The target was riboflavin kinase from a Candidatus Bathyarchaeota archaeon.

Target sequence: MAERAKTNLKNHDFLTVGNFEKLICVEGRVFSGSGEGAKFTGLPWFKRQIIEVFGFTPYPGTLNLKLDEEGKRLRRVLEVNPTVIASENGYCRGKCFKARLGFIDVVVIIPEVEGYPDDMLEVVAPVNLRESFGLKDGELVVLSIVLE

Starting minibinder sequence: KSKLSLKEFLERAIEILDNTPPNKFLVKLVKFLKRVIPNFDITLNDLYKLFFEIDEYFAKKFKKSPNEEEKRDFQRKWFRLQVRFIRKVRRQER

Folding the sequences together gives this model.
């Protein structure tokens, strides 16, 4: 049987092996914070930078995730090459990482503030993630995060 | 004993989805994953990458969906199934 069948080379990035090499997957459990995420995600300078750098208009607030020991280790790996957004008017800078939750493009944020927990991540998205996924406190989510 | 590459698993999954009506996507994916995961040497990292690429497939497939409620319901169900499979594989790798 002649099997030199033309490869299905349909230039689909979806099927390329290269896309697999730049992801790490982090598990986290949803928890309720103090509401600080709604404050900074509503600021014009934050919204402008998210739109300009990551291409979406952020929904106010963050989804807060608690990490286990493996998640903490992976967070340290991420922090080697962050995208840093500038702050205005007394807010600290934030380390940002392009990510996906399900098929929603999101941004993971680690504020550069002293005392920020080492077992926490905050997620900014174009939609309300709790409503979109029906998430309650304690539920597990998985983030696919792009390494730069 | 048989090892398939991640690319081969993805191609098989996409072929199934391409031949399946949308209302049966999850049923067919669950059957596929239940058959493949225990019979091949799939790592947790492989599973993460497979799910990422299937999410890309669905993002393209539902980009012009006229029914946002059905799209959102599908997203929730698929996301929960992913978490369940990840948990199962994680327990097996211990």
């Amino acid at each position: 049987m002649a099997e030199r069948a033309k490869t299905n080379l349909k230039n689909h990035d979806f099927l390329t092996v290269g896309n697999f090499e730049k992801l790490i997957c982090v598990e986290g459990r949803v928890f309720s914070g103090s509401g600080e995420g709604a404050k900074f995600t509503g600021l014009p300078w934050f919204k402008r930078q998210i739109i300009e750098v990551f291409g979406f208009t952020p929904y106010p607030g963050t989804l807060n995730l608690k990490l286990d020991e493996e998640g903490k280790r992976l967070r340290r790996v991420l922090e080697v090459n962050p995208t840093v957004i500038a702050s205005e008017n007394g807010y600290c800078r934030g380390k940002c990482f392009k990510a996906r939750l399900g098929f929603i493009d999101v941004v993971v944020i680690i504020p550069e503030v002293e005392g920020y927990p080492d077992d926490m991540l905050e997620v900014v998205a174009p939609v309300n993630l709790r409503e979109s996924f029906g998430l309650k406190d304690g539920e597990l989510v998985v983030l696919s995060i792009v390494l730069e | 004993k048989s090892k398939l590459s991640l690319k081969e698993f993805l191609e098989r999954a996409i072929e199934i989805l391409d031949n399946t009506p949308p209302n049966k996507f999850l049923v067919k994916l669950v059957k596929f994953l239940k058959r493949v995961i225990p019979n091949f040497d799939i790592t947790l990292n492989d599973l993460y990458k497979l799910f990422f690429e299937i999410d890309e497939y669905f993002a393209k497939k539902f980009k012009k969906s006229p029914n946002e409620e059905e799209k959102r319901d599908f997203q929730r169900k698929w996301f929960r199934l992913q978490v369940r499979f990840i948990r199962k594989v994680r327990r097996q790798e211990r």

Every structure described here, and every gain, loss or lack of change in binding, was a computational estimate rather than a measurement.

The first step was D55S, in the binder's third helix, and the variant's affinity probably stayed level with that of the starting design, our initial reference. D55 had rested against G102 and F103 in a target loop, and serine kept only the F103 contact. Neither the charge nor the touch on the glycine seemed to matter much, and the aspartate stayed.

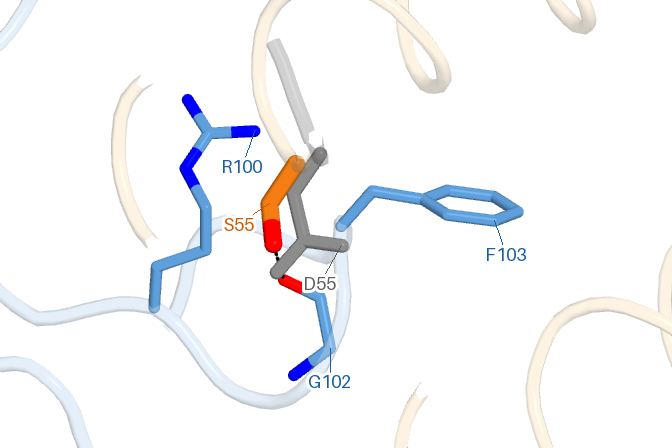
D55S beside target R100, G102 and F103, with the old side chain in gray, the new one in orange and target residues in blue. Here and below, any dashes link polar atoms that lie close in one sampled model; the text counts only contacts that most of the models share.

A59E, one turn along, gave a binder predicted to hold the target about as tightly as the reference. Alanine and glutamate both merely grazed target F103, and elsewhere binder E53 lost touch with target F14. The new charge found no partner, and the substitution was not kept.

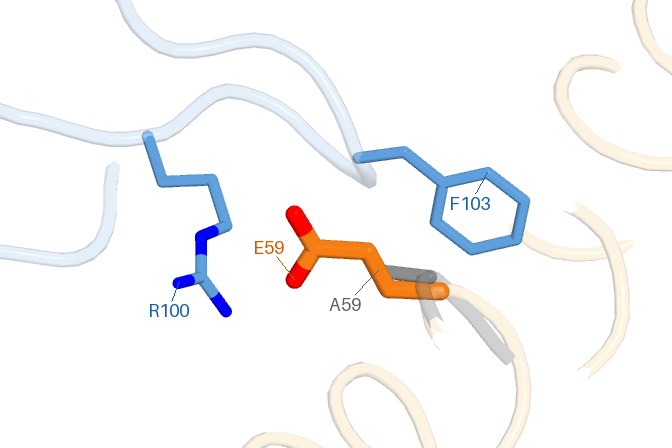
A59E with target R100 and F103.

F79Q, in the fourth helix, was predicted to preserve affinity relative to the reference. The phenylalanine had sat in a hydrophobic patch formed by target L101, F133 and V141. Glutamine lay against target V141 and V142 and hydrogen-bonded to the V142 backbone, while binder R72 picked up target S132. The new contacts plausibly offset the lost aromatic packing, and F79 remained.

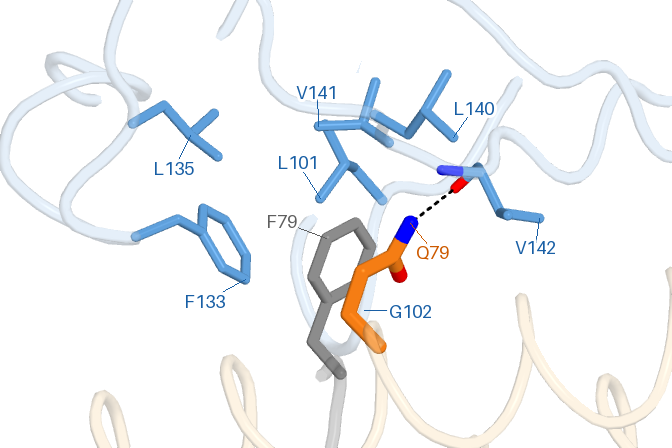
F79Q among target L101, F133, V141 and V142.

E53K, back in the third helix, came out as affinity-enhancing in the prediction. The glutamate had leaned on target F14, whereas the lysine lay against target F20. The pose shifted, and the backbone of binder F52 gained a hydrogen bond to target R100. Lysine's long aliphatic stem suits an aromatic neighbor, though the benefit may have come as much from the reseating. This variant became the reference.

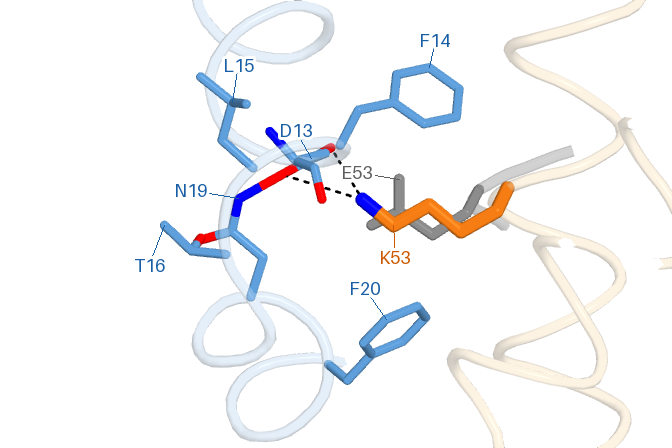
E53K near target F14, L15 and F20.

My read on F79Y was that it probably made no real difference to affinity. Tyrosine kept the ring's contacts with target L101 and F133, gave up V141, and hydrogen-bonded to the backbone of target L140. The binder moved, bringing its Y48 against target E27. As with glutamine, a polar group seemed tolerable where it could reach the target's main chain, but it earned no place in the reference.

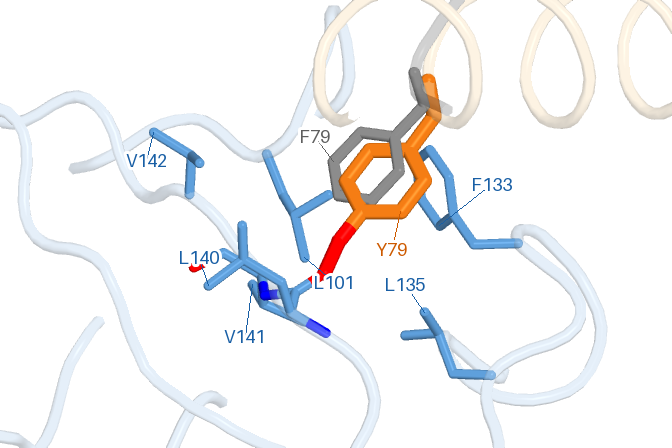
F79Y with target L101, F133, L140 and V141.

L6Y, in the first helix, was expected to weaken binding. Both side chains contacted target F20, so the contacts alone did not explain the loss. The pose did shift, perhaps to accommodate the bulkier ring, and the leucine was retained.

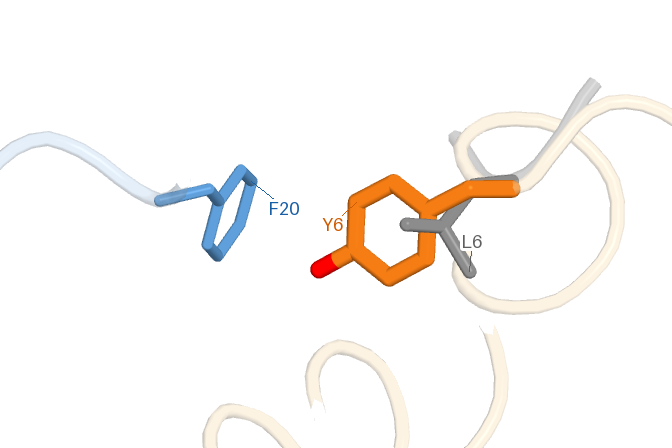
L6Y beside target F20, with the old binder laid onto the new pose.

With V83Y, in the fourth helix, affinity probably stayed where the reference had it. Tyrosine sat on target L140 just as valine had. In the shifted pose, binder L10 and I14 met target F14 and binder Y48 met target E27. Binder I86 left target V142, and binder R87 moved away from the like charge of target R29. These exchanges apparently balanced, and valine stayed.

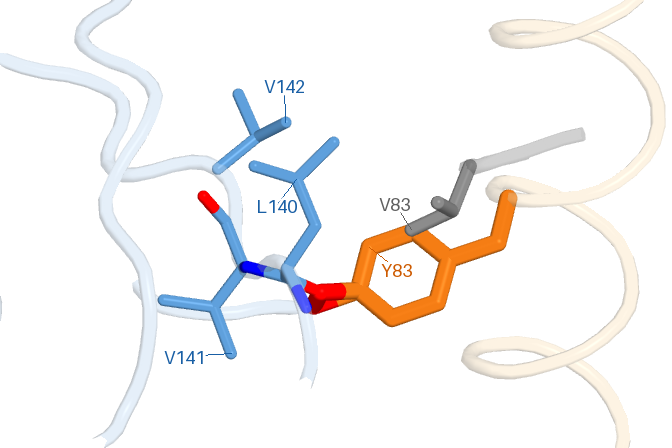
V83Y against target L140, V141 and V142.

The E56R variant was predicted to bind far less tightly than the reference. E56, in the third helix, had formed a salt bridge with target R100, and with arginine there the binder could no longer be placed reliably. The likely reason was that the substitution removed an ion pair and set two positive charges face to face. It was discarded.

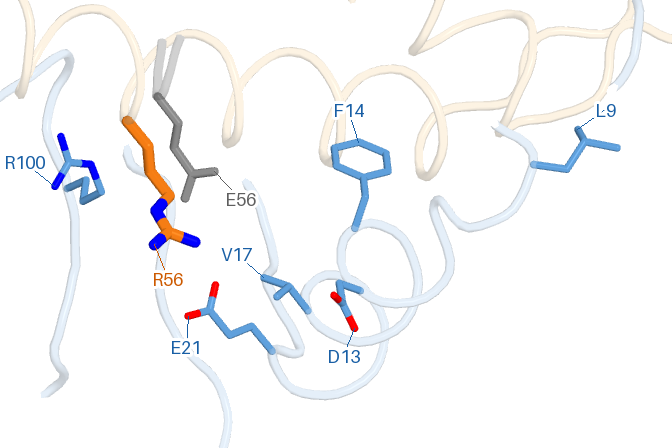
E56R with target F14, E21 and R100.

Compared with the reference, R80M was predicted to reduce affinity sharply, and it too yielded no trustworthy pose. R80, in the fourth helix, only brushed target F133 and G134 in the reference, which hardly explained so large an effect. In the starting design it had hydrogen-bonded to the G134 backbone, so a polar role that methionine could not fill was conceivable. The arginine was kept.

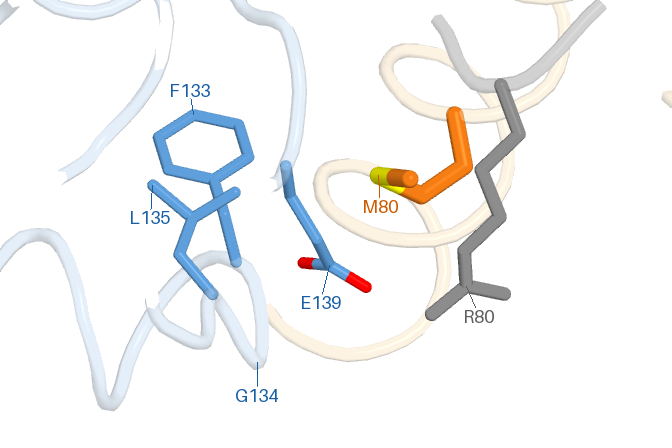
R80M near target F133, G134 and E139.

The prediction classed K49Q, in the third helix, as strongly affinity-enhancing. Lysine had lain on target F20 and hydrogen-bonded to its backbone. Glutamine kept the F20 packing, added target L23, and bonded to the backbone of target E21 instead. As the binder resettled, its L10 reached target F20 and its F52 reached target E21, although its Y48 lost a hydrogen bond to target E27 and its E56 came near the like charge of E21. A neutral amide probably fitted this largely hydrophobic spot better than a charge did, while still satisfying the main chain. The design carrying E53K+K49Q became the reference.

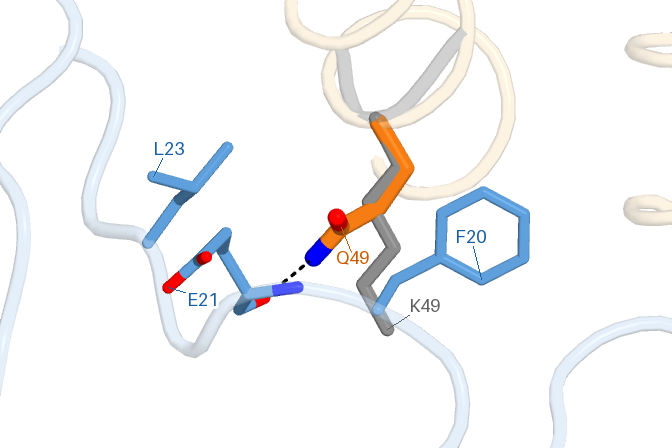
K49Q with target F20, E21 and L23, the old binder laid onto the new pose.

I read Q75L, in the fourth helix, as a probable gain in affinity. Glutamine had contacted target F103 and F133 and hydrogen-bonded to the backbone of target S132. Leucine gave up that bond but kept both rings, for which a hydrocarbon side chain was presumably the better partner. The pose moved again: binder I14 met target L15, and binder Y48 traded target V142 for L23 and I24. Binder Q49 left target L23, and the backbone of binder F52 lost its bond to target R100. Q75L was carried forward into the reference.

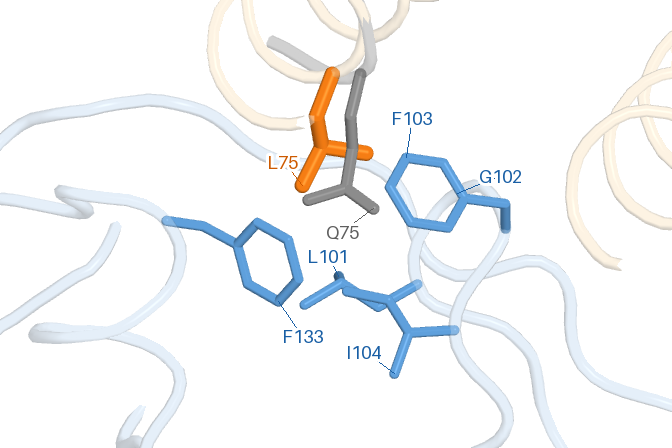
Q75L beside target F103 and F133, with the old binder laid onto the new pose.

F79N was expected to weaken binding. In this reference the phenylalanine covered target L101, V141 and V142. Asparagine touched target F133 and V141 and hydrogen-bonded to the backbones of L140 and V142. In the altered pose, binder D55, L75 and I86 gained contacts, but binder R72 lost its hold on target S132 and F133, and binder V83 left target E27. Since glutamine and tyrosine had been tolerated, albeit in earlier references, polarity alone was an unlikely culprit. Asparagine may have been too short to bond there without pulling the helix out of place, and it was dropped.

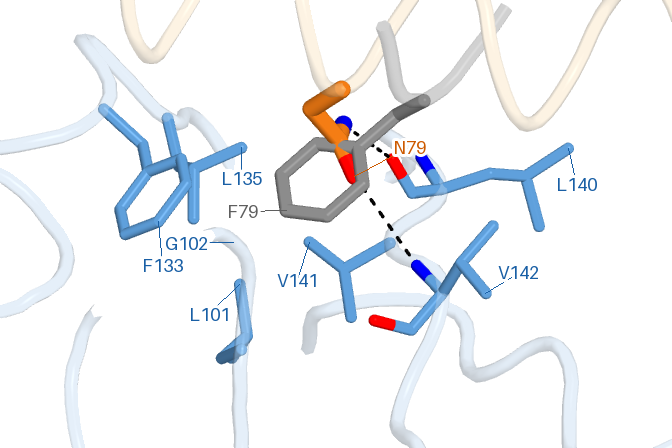
F79N among target L101, F133, L140, V141 and V142.

The R87K variant's affinity probably sank far below that of the reference. R87, in the fourth helix, had lain against target E27 and formed a salt bridge with it, despite target R29 nearby. Lysine made no such bridge and only skimmed target L140. The binder shifted, and despite some new contacts, its Y48 came off target L23 and I24 and its R72 lost a bond to the backbone of target E131. Positive charge alone did not seem enough, and the reach and broad guanidinium group of arginine were probably needed. R87 stayed.

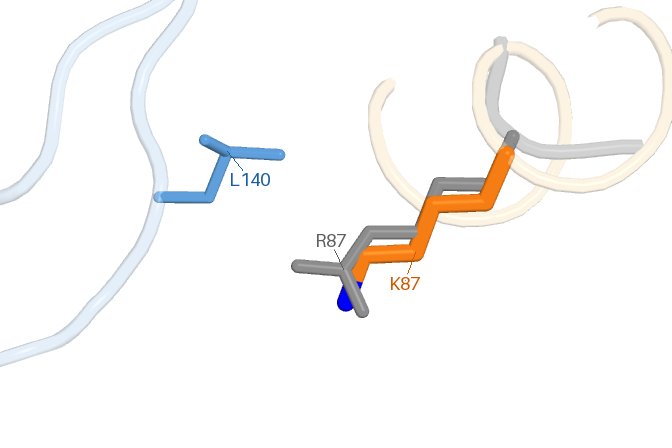
R87K near target L140, with the old binder laid onto the new pose.

S5T left the binder holding the target about as tightly as the reference, by prediction. Neither residue at this loop position made a lasting contact with the target, so an extra methyl group had little to act on. The reference was unchanged.

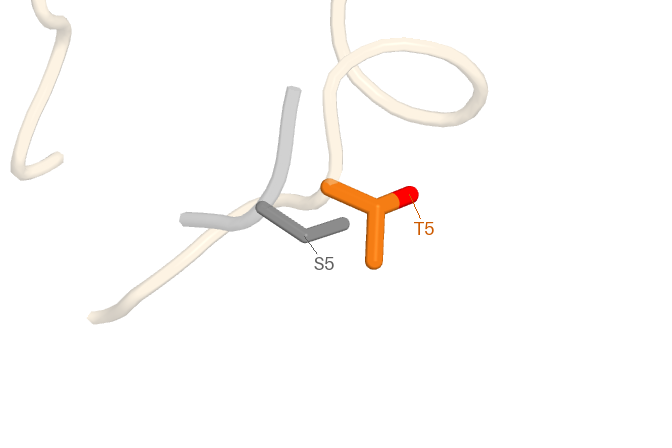
S5T, with no target residue close enough to be drawn.

Y48M, in the third helix, was predicted to reduce affinity greatly against the reference. Tyrosine had spread across L23, I24 and C25 of a target strand, and methionine kept only C25 while touching target L15. The rearranged binder gained contacts, including a salt bridge from its R80 to target E139. However, binder L10 and I14 came away from target F20 and L15, and binder Q49 lost its bond to the backbone of target E21. The broad, rigid ring had probably been setting the register for this whole side of the interface, and it was retained.

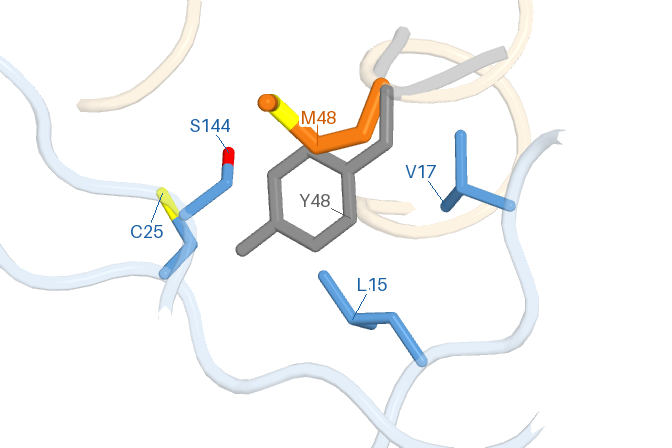
Y48M with target L15, V17 and C25, the old binder laid onto the new pose.

K7E, in the first helix, was classed by the prediction as severely affinity-reducing. The lysine had rested on target V17, and the glutamate variant had no reliable placement on the target. A shorter, acidic side chain would make a poorer neighbor for valine, but that contact did not account for the size of the effect. The substitution was rejected.

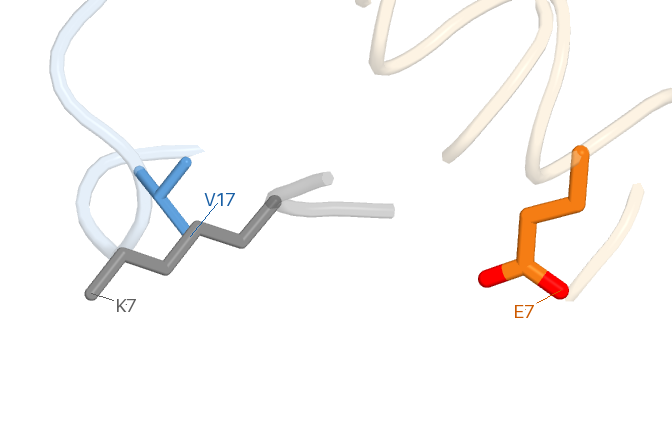
K7E beside target V17, with the variant laid onto the earlier design's pose.

My read on A59I was a probable large loss of affinity. Alanine now sat against target F103, and isoleucine touched both F103 and R100. The backbone of binder F52 regained its bond to target R100, but binder Y48 lost target I24 and binder I86 lost target C25. Glutamate had been tolerated here in the starting design, so size alone was not a sufficient explanation. The stiff, β-branched isoleucine may have fitted badly in a spot that had since become tighter. Alanine stayed.

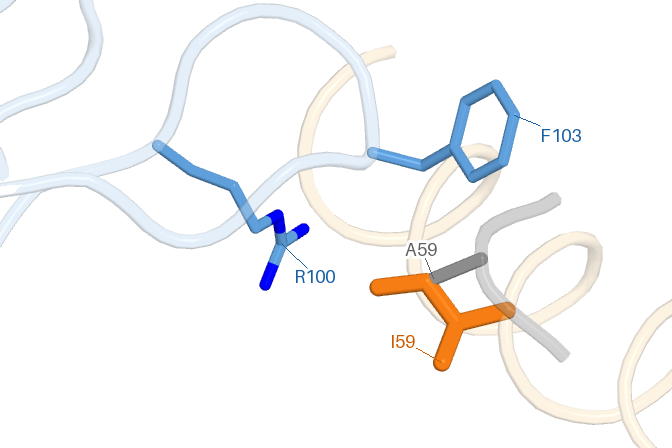
A59I with target R100 and F103.

The best design overall carried K49Q+E53K+Q75L. It was predicted to bind far better than the starting design, and its interface was modelled with confidence.

Final sequence: KSKLSLKEFLERAIEILDNTPPNKFLVKLVKFLKRVIPNFDITLNDLYQLFFKIDEYFAKKFKKSPNEEEKRDFLRKWFRLQVRFIRKVRRQER

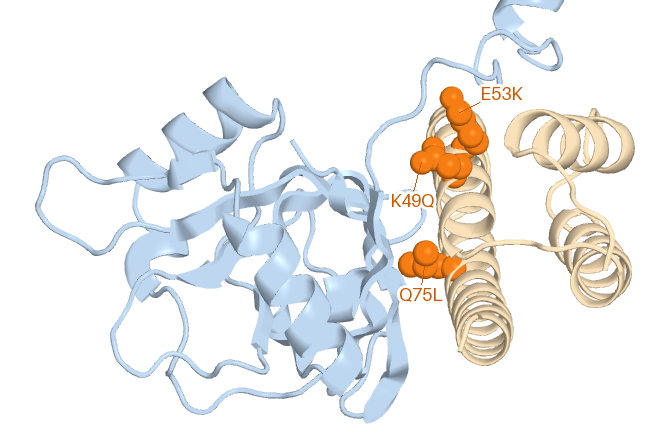
The whole final complex, with the target in pale blue, the binder in pale orange and the side chains that differ from the start as orange spheres.

Taken together, the predictions favored a binder that covered two hydrophobic areas of the target. At the first, around target F14, L15, F20 and the L23 to C25 strand, they favored an aromatic ring at binder position 48, a neutral amide at 49 bonding to the target backbone, and lysine over glutamate at 53. Binder L6 and K7 were best left in place alongside. At the second, around target L101, F103, F133 and V141, they favored leucine at binder position 75 and alanine over isoleucine at 59. Position 79 accepted phenylalanine, tyrosine or glutamine, but the shorter asparagine fared worse.

Among the binder's charged residues, the predictions favored arginine at 87 facing target E27, arginine at 80, and glutamate at 56 near target R100, although that last salt bridge was no longer evident in the final model. They disfavored reversing the charge at 7 or 56, enlarging L6 to tyrosine, and replacing Y48 or R80 with methionine or R87 with lysine. Binder positions 5, 55 and 83 tolerated the substitutions tried, with no predicted gain.